The surface that this nanobody covers on its target, a bacterial C_GCAxxG_C_C family protein, is mostly helical. It mixes nonpolar patches with glutamines, arginines and exposed backbone at the end of the chain.

Target sequence: MDINTYVQKAAMLRQQGYNCCQAAAAALADQTTLTEEQLYQLASGFGLGMGNMEAACGALVGVGMIAGLHCGGRGTVRLTRQISEQFRQMCGGAILCKELKGISTGKVLCPCDQCVRNAILAYFAVMG

Starting nanobody: QVQLVESGGRLVQTGGSLRLSCAASGDTFNINSMGWFRQAPGKEREFVAAIIKKGGLTYYADSVAGRFTISRDNAKNTVALQMNSLKPEDTAIYYCAAYVRLSYTDVEQYWGQGTQVTVSS

Backbone model:
């Protein structure tokens, strides 16, 4: 259960065409009772800030799903507040897909593959 | 309760090196990770480096990668930040932080008071 193994698996899944949410969530499948395929399907709608870049980074949503499964659906927001704040500080101060990609400014704060890495690291930094 | 005390901040010249230390005390068994953040005047606090207790994994902000090294002494509950090739833009207050598990569903982040690092030309 090496954390670098999860980061490398997520990077591999990205190369196979998983979106950011799918890669972050499916890479952590063994932290849950769900299969990689179930997480792939569940996470699919959250890539690209839910399609129009207006929502949170898909990678952050993906680890949020994993935290929810950890908690059994209860009390999760306390944990995801910490995970999202750690992620924000690692990614240049933003959580929203459009801000991370720099759509308005022209300056990328955090590329998608780095966001996936940072989400997984933030998850384990908080969760242990 | 966890208390974090930083030390080692001082004035150094560009290109110099400095080692910061952070000692954790109190309920340290439940620390999940420790790390360093910094805040320069007029800027938001930013991530610098962290070490995750599980597996000892270290990771760094891009701006310091290759120049800074975080390490942990588990016997002393101490985390160090070795800072090499210092630049004026590294000037900041450096804060130690730790994520501490309080229950199955509750983790809190604790902060030190900070230590000033100033890098002059």
């Amino acid at each position: 259960m090496d954390i670098n193994t999860y980061v490398q698996k997520a990077a591999m899944l990205r190369q196979q065409g998983y979106n950011c949410c799918q890669a972050a969530a499916a890479a952590l499948a063994d932290q849950t009772t769900l299969t990689e395929e179930q997480l792939y399907q569940l996470a699919s709608g959250f890539g690209l800030g839910m399609g129009n870049m207006e929502a949170a980074c898909g990678a952050l949503v993906g680890v949020g799903m994993i935290a929810g499964l950890h908690c059994g659906g209860r009390g999760t927001v306390r944990l995801t507040r910490q995970i999202s704040e750690q992620f924000r500080q690692m990614c240049g101060g933003a959580i929203l897909c459009k801000e991370l990609k720099g759509i308005s400014t022209g300056k990328v704060l955090c590329p998608c593959d780095q966001c996936v890495r940072n989400a997984i690291l933030a998850y384990f930094a908080v969760m242990g | 309760q966890v208390q974090l005390v930083e030390s080692g901040g001082r004035l150094v010249q560009t290109g110099g090196s400095l080692r910061l230390s952070c000692a954790a005390s109190g309920d340290t068994f439940n620390i999940n990770s420790m790390g360093w953040f910094r805040q320069a005047p007029g800027k938001e606090r930013e991530f610098v480096a962290a070490i995750i207790k599980k597996g000892g994994l270290t990771y760094y902000a891009d701006s310091v990668a290759g120049r800074f090294t975080i390490s942990r002494d588990n016997a002393k509950n101490t985390v160090a930040l070795q800072m090499n090739s210092l630049k004026p833009e590294d000037t900041a207050i450096y804060y130690c932080a730790a994520y501490v598990r309080l229950s199955y569903t509750d983790v809190e982040q604790y902060w030190g008071q900070g230590t000033q690092v100033t890098v002059s030309s």

Residues are numbered sequentially along each chain, not by an antibody scheme. Every binding verdict, like every structure, comes from computation rather than measurement. Each mutant is made from, and compared with, the best design so far, called the baseline.

Would the N32H mutant be a stronger or a weaker candidate for binding? Much weaker, the prediction says. In the baseline, Asn32 of CDR1 hydrogen-bonds to the backbone of target Val126 and rests against Gly128. With histidine, no reliable binding arrangement emerges, perhaps because this spot needs asparagine's particular size and polarity.

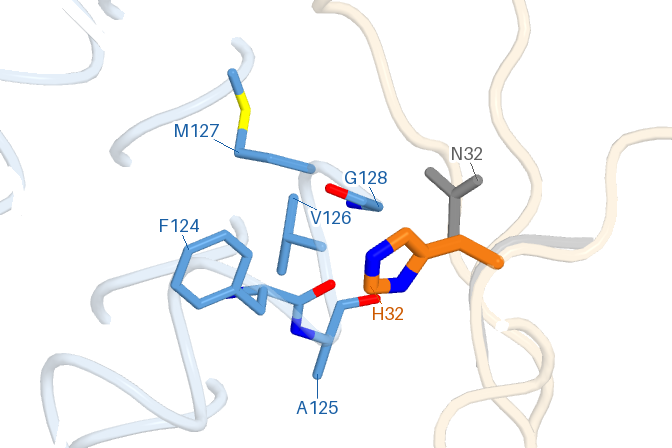
N32H is overlaid on the baseline pose, with the old side chain gray, the new one orange and target Phe124 through Gly128 blue. Each close-up shows one of several predicted models, with close polar atoms joined by dashes; a bond that most other predictions lack is treated as absent in the text.

What's the binding verdict on R101G with V107M? Unfavorable: far weaker predicted binding. In CDR3, Arg101 hydrogen-bonds to the backbone of target Met127, while the binder's Val107 nestles against target Leu79 and Val126. The mutant cannot be placed with confidence, and either replacement could be responsible.

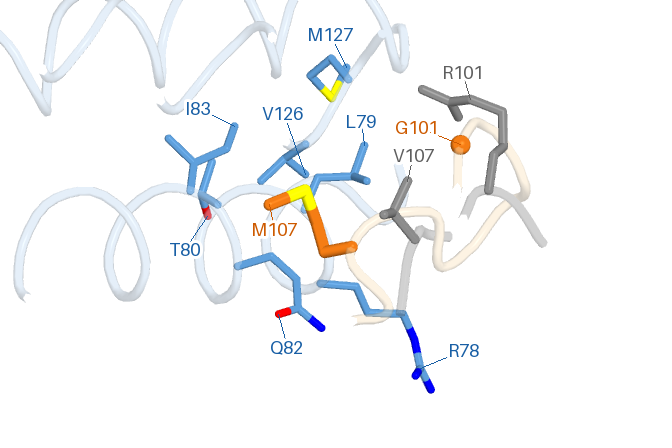
R101G and V107M are overlaid on the baseline pose near target Leu79, Gln82, Val126 and Met127.

What happens to binding if we go with R101Q alone? It is predicted to get much weaker, again without a dependable pose. Glutamine can donate hydrogen bonds, but it is shorter than arginine and uncharged, so it may fail to hold the target's Met127 backbone.

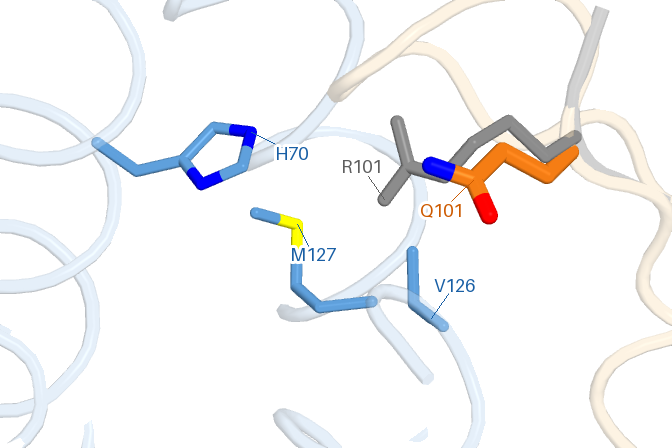
R101Q is overlaid on the baseline pose near target His70, Val126 and Met127.

Would D106F make a stronger or a weaker candidate? Weaker, by prediction. Asp106 of CDR3 only grazes target Arg78 and Leu79. Phenylalanine lies against that arginine, while binder Leu57 loses touch with target Asn4. These small shifts do not clearly explain the decline.

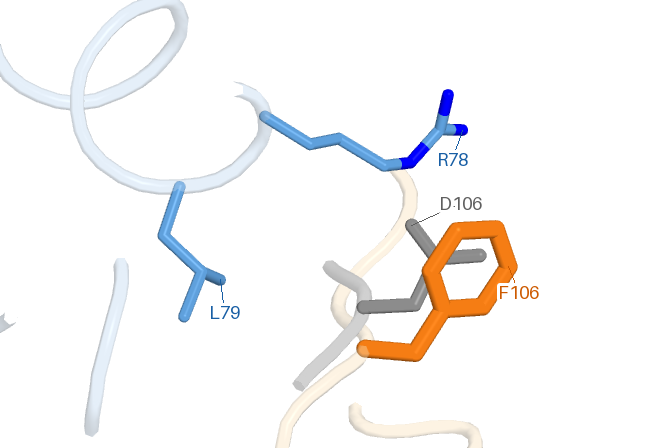
D106F is shown beside target Arg78 and Leu79.

What's the verdict on S33W with Y104H? Unfavorable: much weaker modelled binding. Binder Ser33 hydrogen-bonds to the backbone of target Ala125, and binder Tyr104 engages target His70. No trustworthy complex results. Crowding by tryptophan is plausible, though this pair cannot separate the two effects.

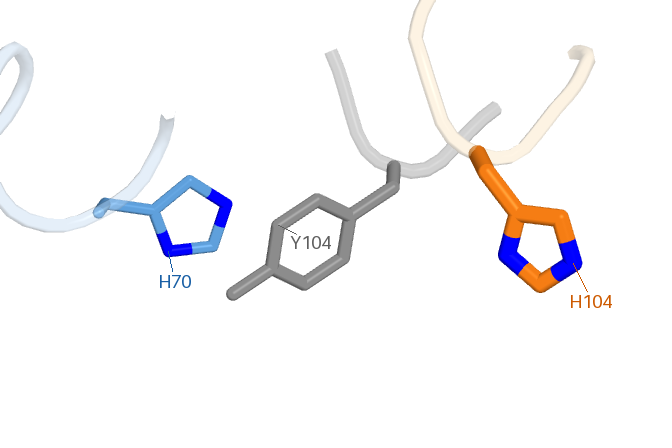
Y104H is overlaid on the baseline pose beside target His70.

What happens with Y59F and Y99F together? Predicted binding improves, and this mutant becomes the baseline. Both binder residues lose their hydroxyls and their hydrogen bonds to target Gln86. The rings keep their packing, Phe59 against target Met90 and Leu121, and Phe99 against target Gln82, Gln86, Ala125 and Val126. One or both hydroxyls may have cost more to bury than their bonds repaid.

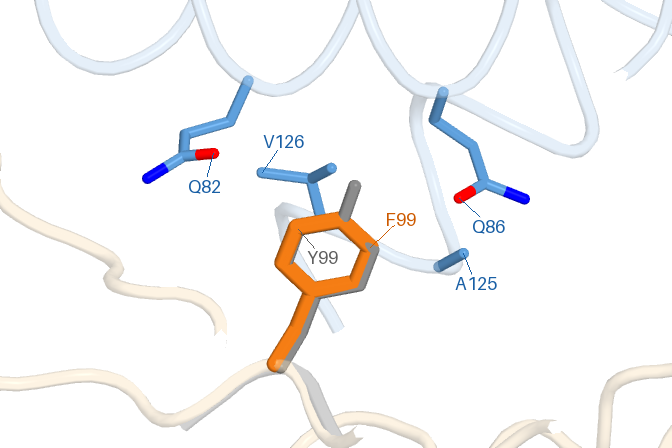
Y99F is shown among target Gln82, Gln86, Ala125 and Val126.

Would N32V with F99L be stronger or weaker? Far weaker, the computation suggests, with no convincing pose. Valine's side chain cannot reproduce the hydrogen bond to target Val126, and leucine lacks the broad face of binder Phe99. Either loss could matter.

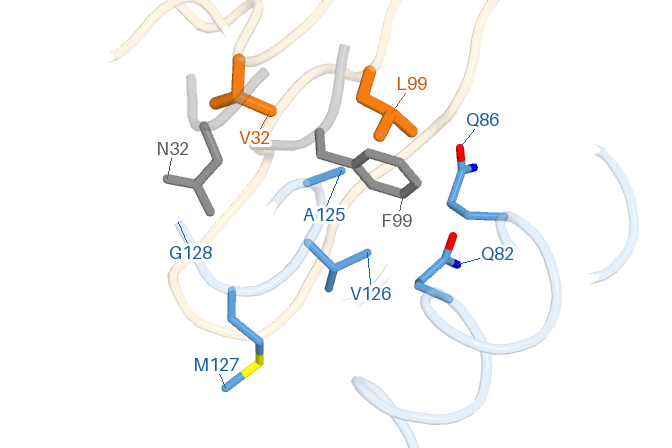
N32V and F99L are shown near target Gln82, Gln86 and Ala125 through Gly128.

What's the binding verdict on F99R? Unfavorable: weaker predicted binding. Arginine hydrogen-bonds to target Gln86 but keeps only Val126 of the ring's packing partners. New contacts from binder Phe47 and Leu57 do not compensate, which suggests that aromatic packing is worth more here than a polar bond.

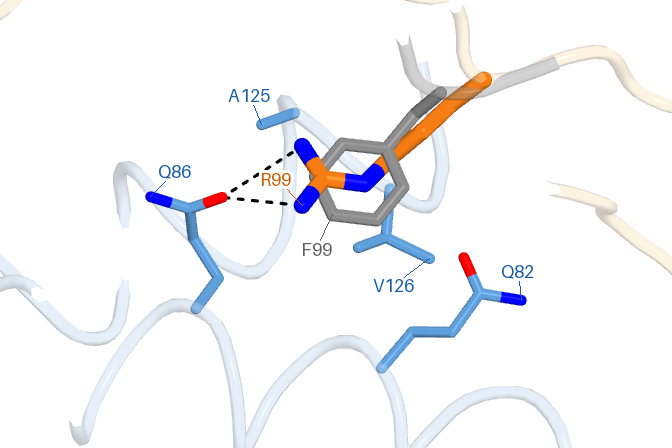
F99R is shown among target Gln82, Gln86, Ala125 and Val126.

What happens if we go with S33W and R101L? Expected binding falls sharply, and the binder's placement becomes uncertain. Both replacements remove side chains suited to bonding with the target backbone, at Ala125 and Met127, and neither can be blamed alone.

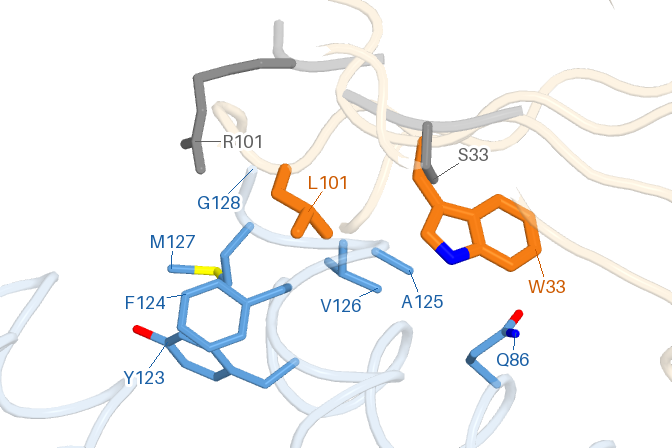
S33W and R101L are overlaid on the baseline pose near target Gln86 and Tyr123 through Gly128.

Would N32W with S33K be a stronger or a weaker candidate? Much weaker, as modelled, with no credible pose. Two small CDR1 residues that bond to the backbone of target Val126 and Ala125 give way to large ones, which probably cannot fit so close to it.

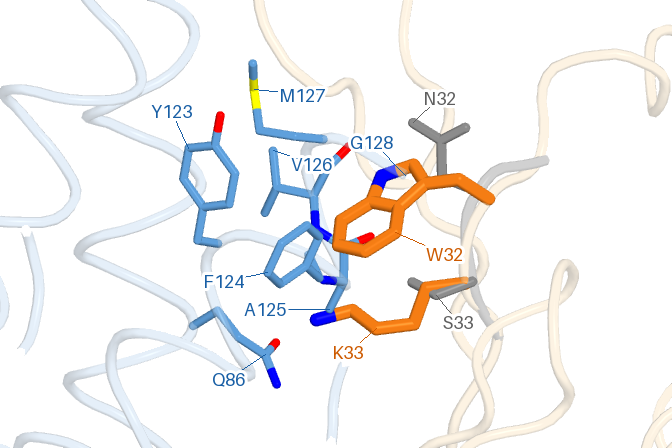
N32W and S33K are overlaid on the baseline pose near target Tyr123 through Gly128.

What's the verdict on L57Y? Favorable: stronger predicted binding, so the replacement joins the baseline. Leu57 of CDR2 touches only target Ile3 in the preceding baseline, whereas tyrosine also reaches Asn4 and Leu121. The larger ring seems to cover this patch better. Elsewhere, binder Asp106 gains a salt bridge to target Arg78.

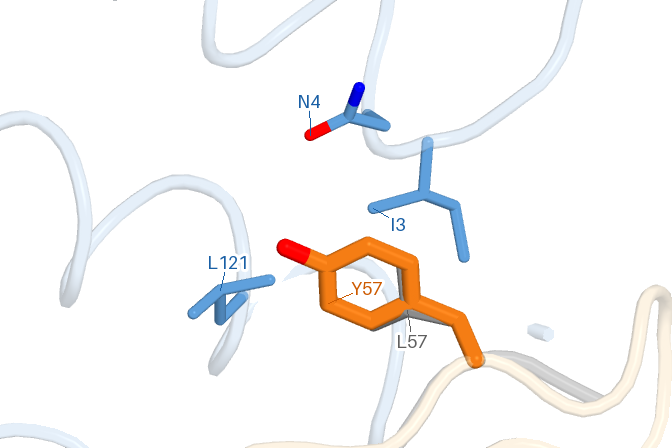
L57Y is shown beside target Ile3, Asn4 and Leu121.

What happens with I52L and D106M? Nothing really; predicted binding is roughly unchanged, and the baseline stays. Leucine keeps isoleucine's contacts with target Ile3, Phe124 and Ala125, while methionine gives up the salt bridge to target Arg78. Binder Lys54 gains contact with target Ile3, and binder Phe47 loses a backbone hydrogen bond to target Gln89. The salt bridge looks dispensable, although opposing effects could cancel.

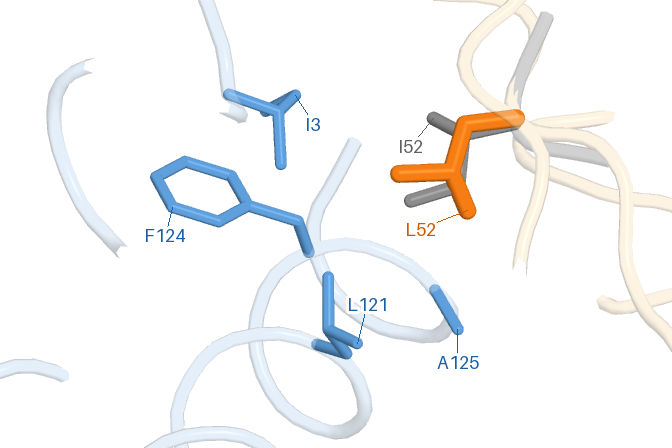
I52L is shown among target Ile3, Leu121, Phe124 and Ala125.

Would Y104H with D106W be stronger or weaker? Stronger, the prediction says, and both are carried forward. Histidine preserves tyrosine's hydrogen bonds and packing with target His70. Tryptophan trades the salt bridge for packing against target Arg78, a common partner for aromatic rings, while binder Phe99 loses contact with target Gln86. Neither replacement earns sole credit, but the tolerance of histidine points to S33W as the trouble in their earlier pairing.

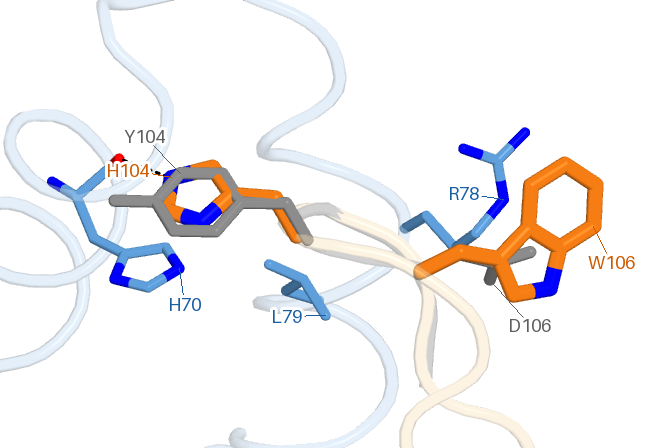
Y104H and D106W are shown with target His70, Arg78 and Leu79.

What's the binding verdict on Y57D with F59W? Unfavorable: far weaker computed binding. Aspartate hydrogen-bonds to the backbone of target Ile3, but lets go of Asn4 and Leu121 and brings a negative charge near target Asp2. Tryptophan keeps target Leu121 but loses Met90. Repulsion and lost packing probably outweigh the contacts gained elsewhere.

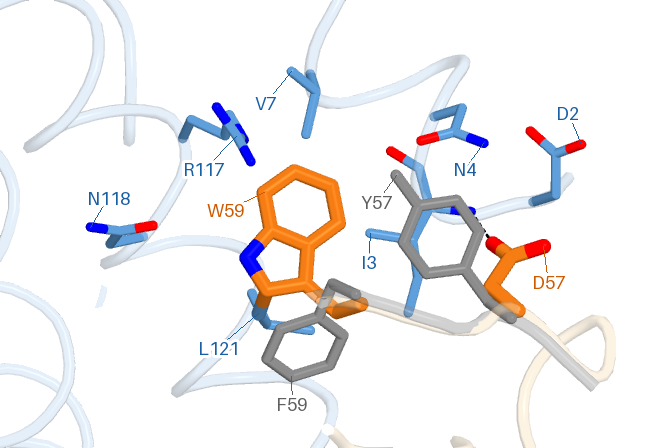
Y57D and F59W are shown near target Asp2, Ile3, Asn4 and Leu121.

What happens if we go with I52P and K54R? Binding is predicted to get much weaker. Proline retains target Ile3 but loses Phe124 and Ala125. Where lysine hardly meets the target, arginine bonds to its backbone at Met1 and Gly128 and lies against Ile3, Phe124 and Gly128. Other contacts shift too, and the additions apparently cannot offset what is lost.

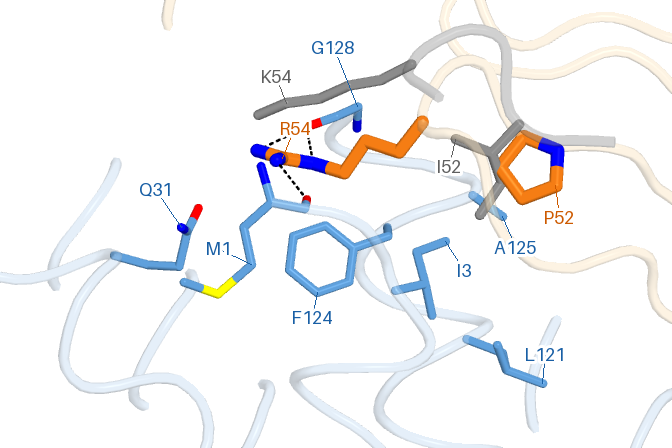
I52P and K54R are shown near target Met1, Ile3, Phe124, Ala125 and Gly128.

Would H104R with W106Y be a stronger or a weaker candidate? Weaker, by prediction. Arginine keeps a hydrogen bond to the backbone of target His70 but loses the packing and the bond from its own backbone. Tyrosine still leans on target Arg78. The looser hold on His70 or the smaller ring could be the cause.

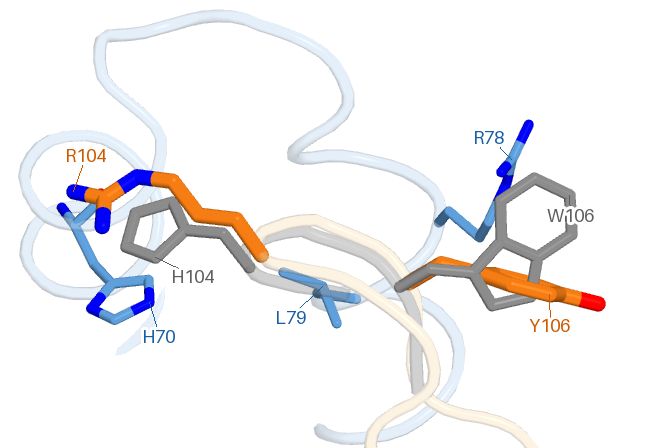
H104R and W106Y are shown with target His70, Arg78 and Leu79.

What's the verdict on V107T? Unfavorable: much weaker predicted binding. Threonine keeps valine's backbone bond to target Gln82 and its contact with Val126, even adding a hydrogen bond to that residue's backbone, but it loses target Leu79. Since the side chains are similar in size, a hydroxyl in a nonpolar spot is the likely cost.

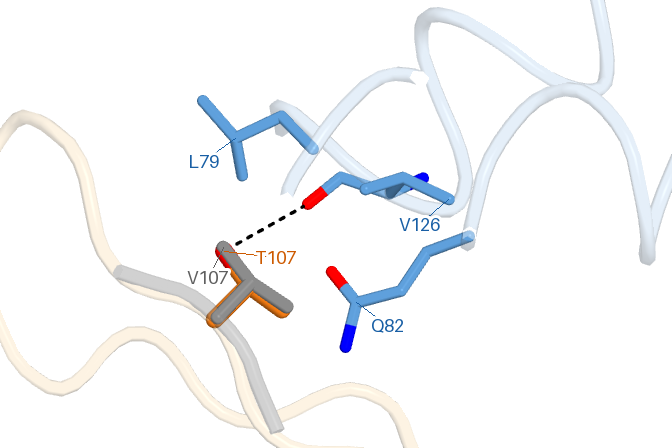
V107T is shown among target Leu79, Gln82 and Val126.

What happens with N32P and V107Y? Modelled binding drops steeply, leaving no reliable pose. Proline cannot donate asparagine's hydrogen bond to target Val126, and tyrosine may be too bulky beside target Leu79. Their effects cannot be separated.

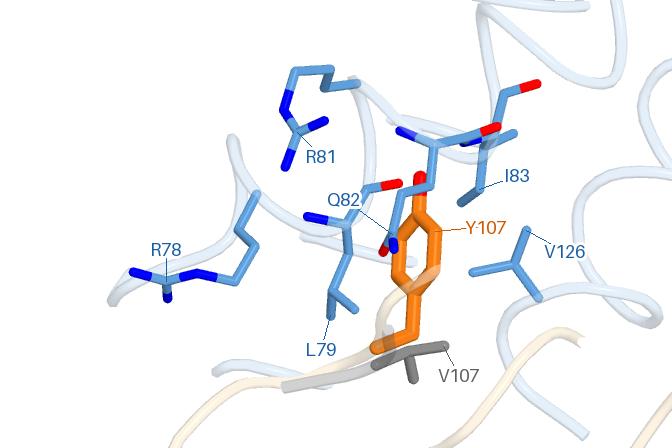
V107Y is overlaid on the baseline pose near target Leu79, Gln82 and Val126.

The best design overall carries L57Y, Y59F, Y99F, Y104H and D106W. It is predicted to bind far better than the starting nanobody, with a confidently modelled interface.

Final sequence: QVQLVESGGRLVQTGGSLRLSCAASGDTFNINSMGWFRQAPGKEREFVAAIIKKGGYTFYADSVAGRFTISRDNAKNTVALQMNSLKPEDTAIYYCAAFVRLSHTWVEQYWGQGTQVTVSS

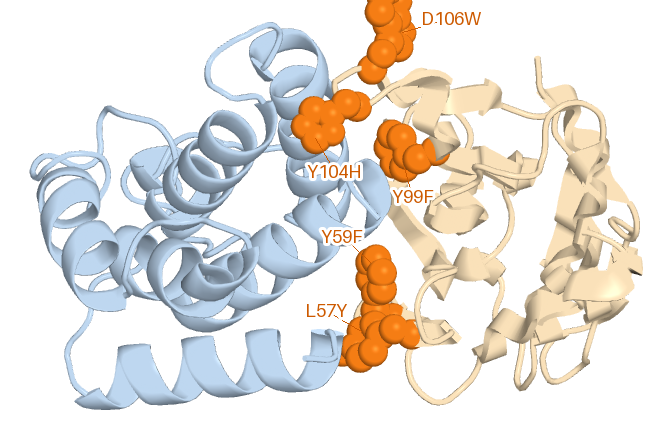
The final complex shows the target in pale blue and the binder in pale orange, with side chains that differ from the start as orange spheres.

Against this target, the predictions favor a binder that holds the backbone near the chain's end through its own Asn32, Ser33 and Arg101. Every mutant altering these loses a reliable pose, although Ser33 is never changed alone. They also favor nonpolar packing: isoleucine or leucine at binder position 52, valine at 107, phenylalanines at 59 and 99, and tyrosine at 57. Histidine at 104 and tryptophan at 106 are favored as a pair, facing target His70 and Arg78. The binder's Phe37, Glu44, Phe47 and Thr105 also make contact but remain untested.

The predictions disfavor bulky residues at binder positions 32 and 33, shorter ones at 101, arginine at 99 and threonine at 107. Paired replacements also caution against proline at 52 and negative charge near target Asp2. Giving up nonpolar contact for an extra hydrogen bond is repeatedly predicted to be a poor trade.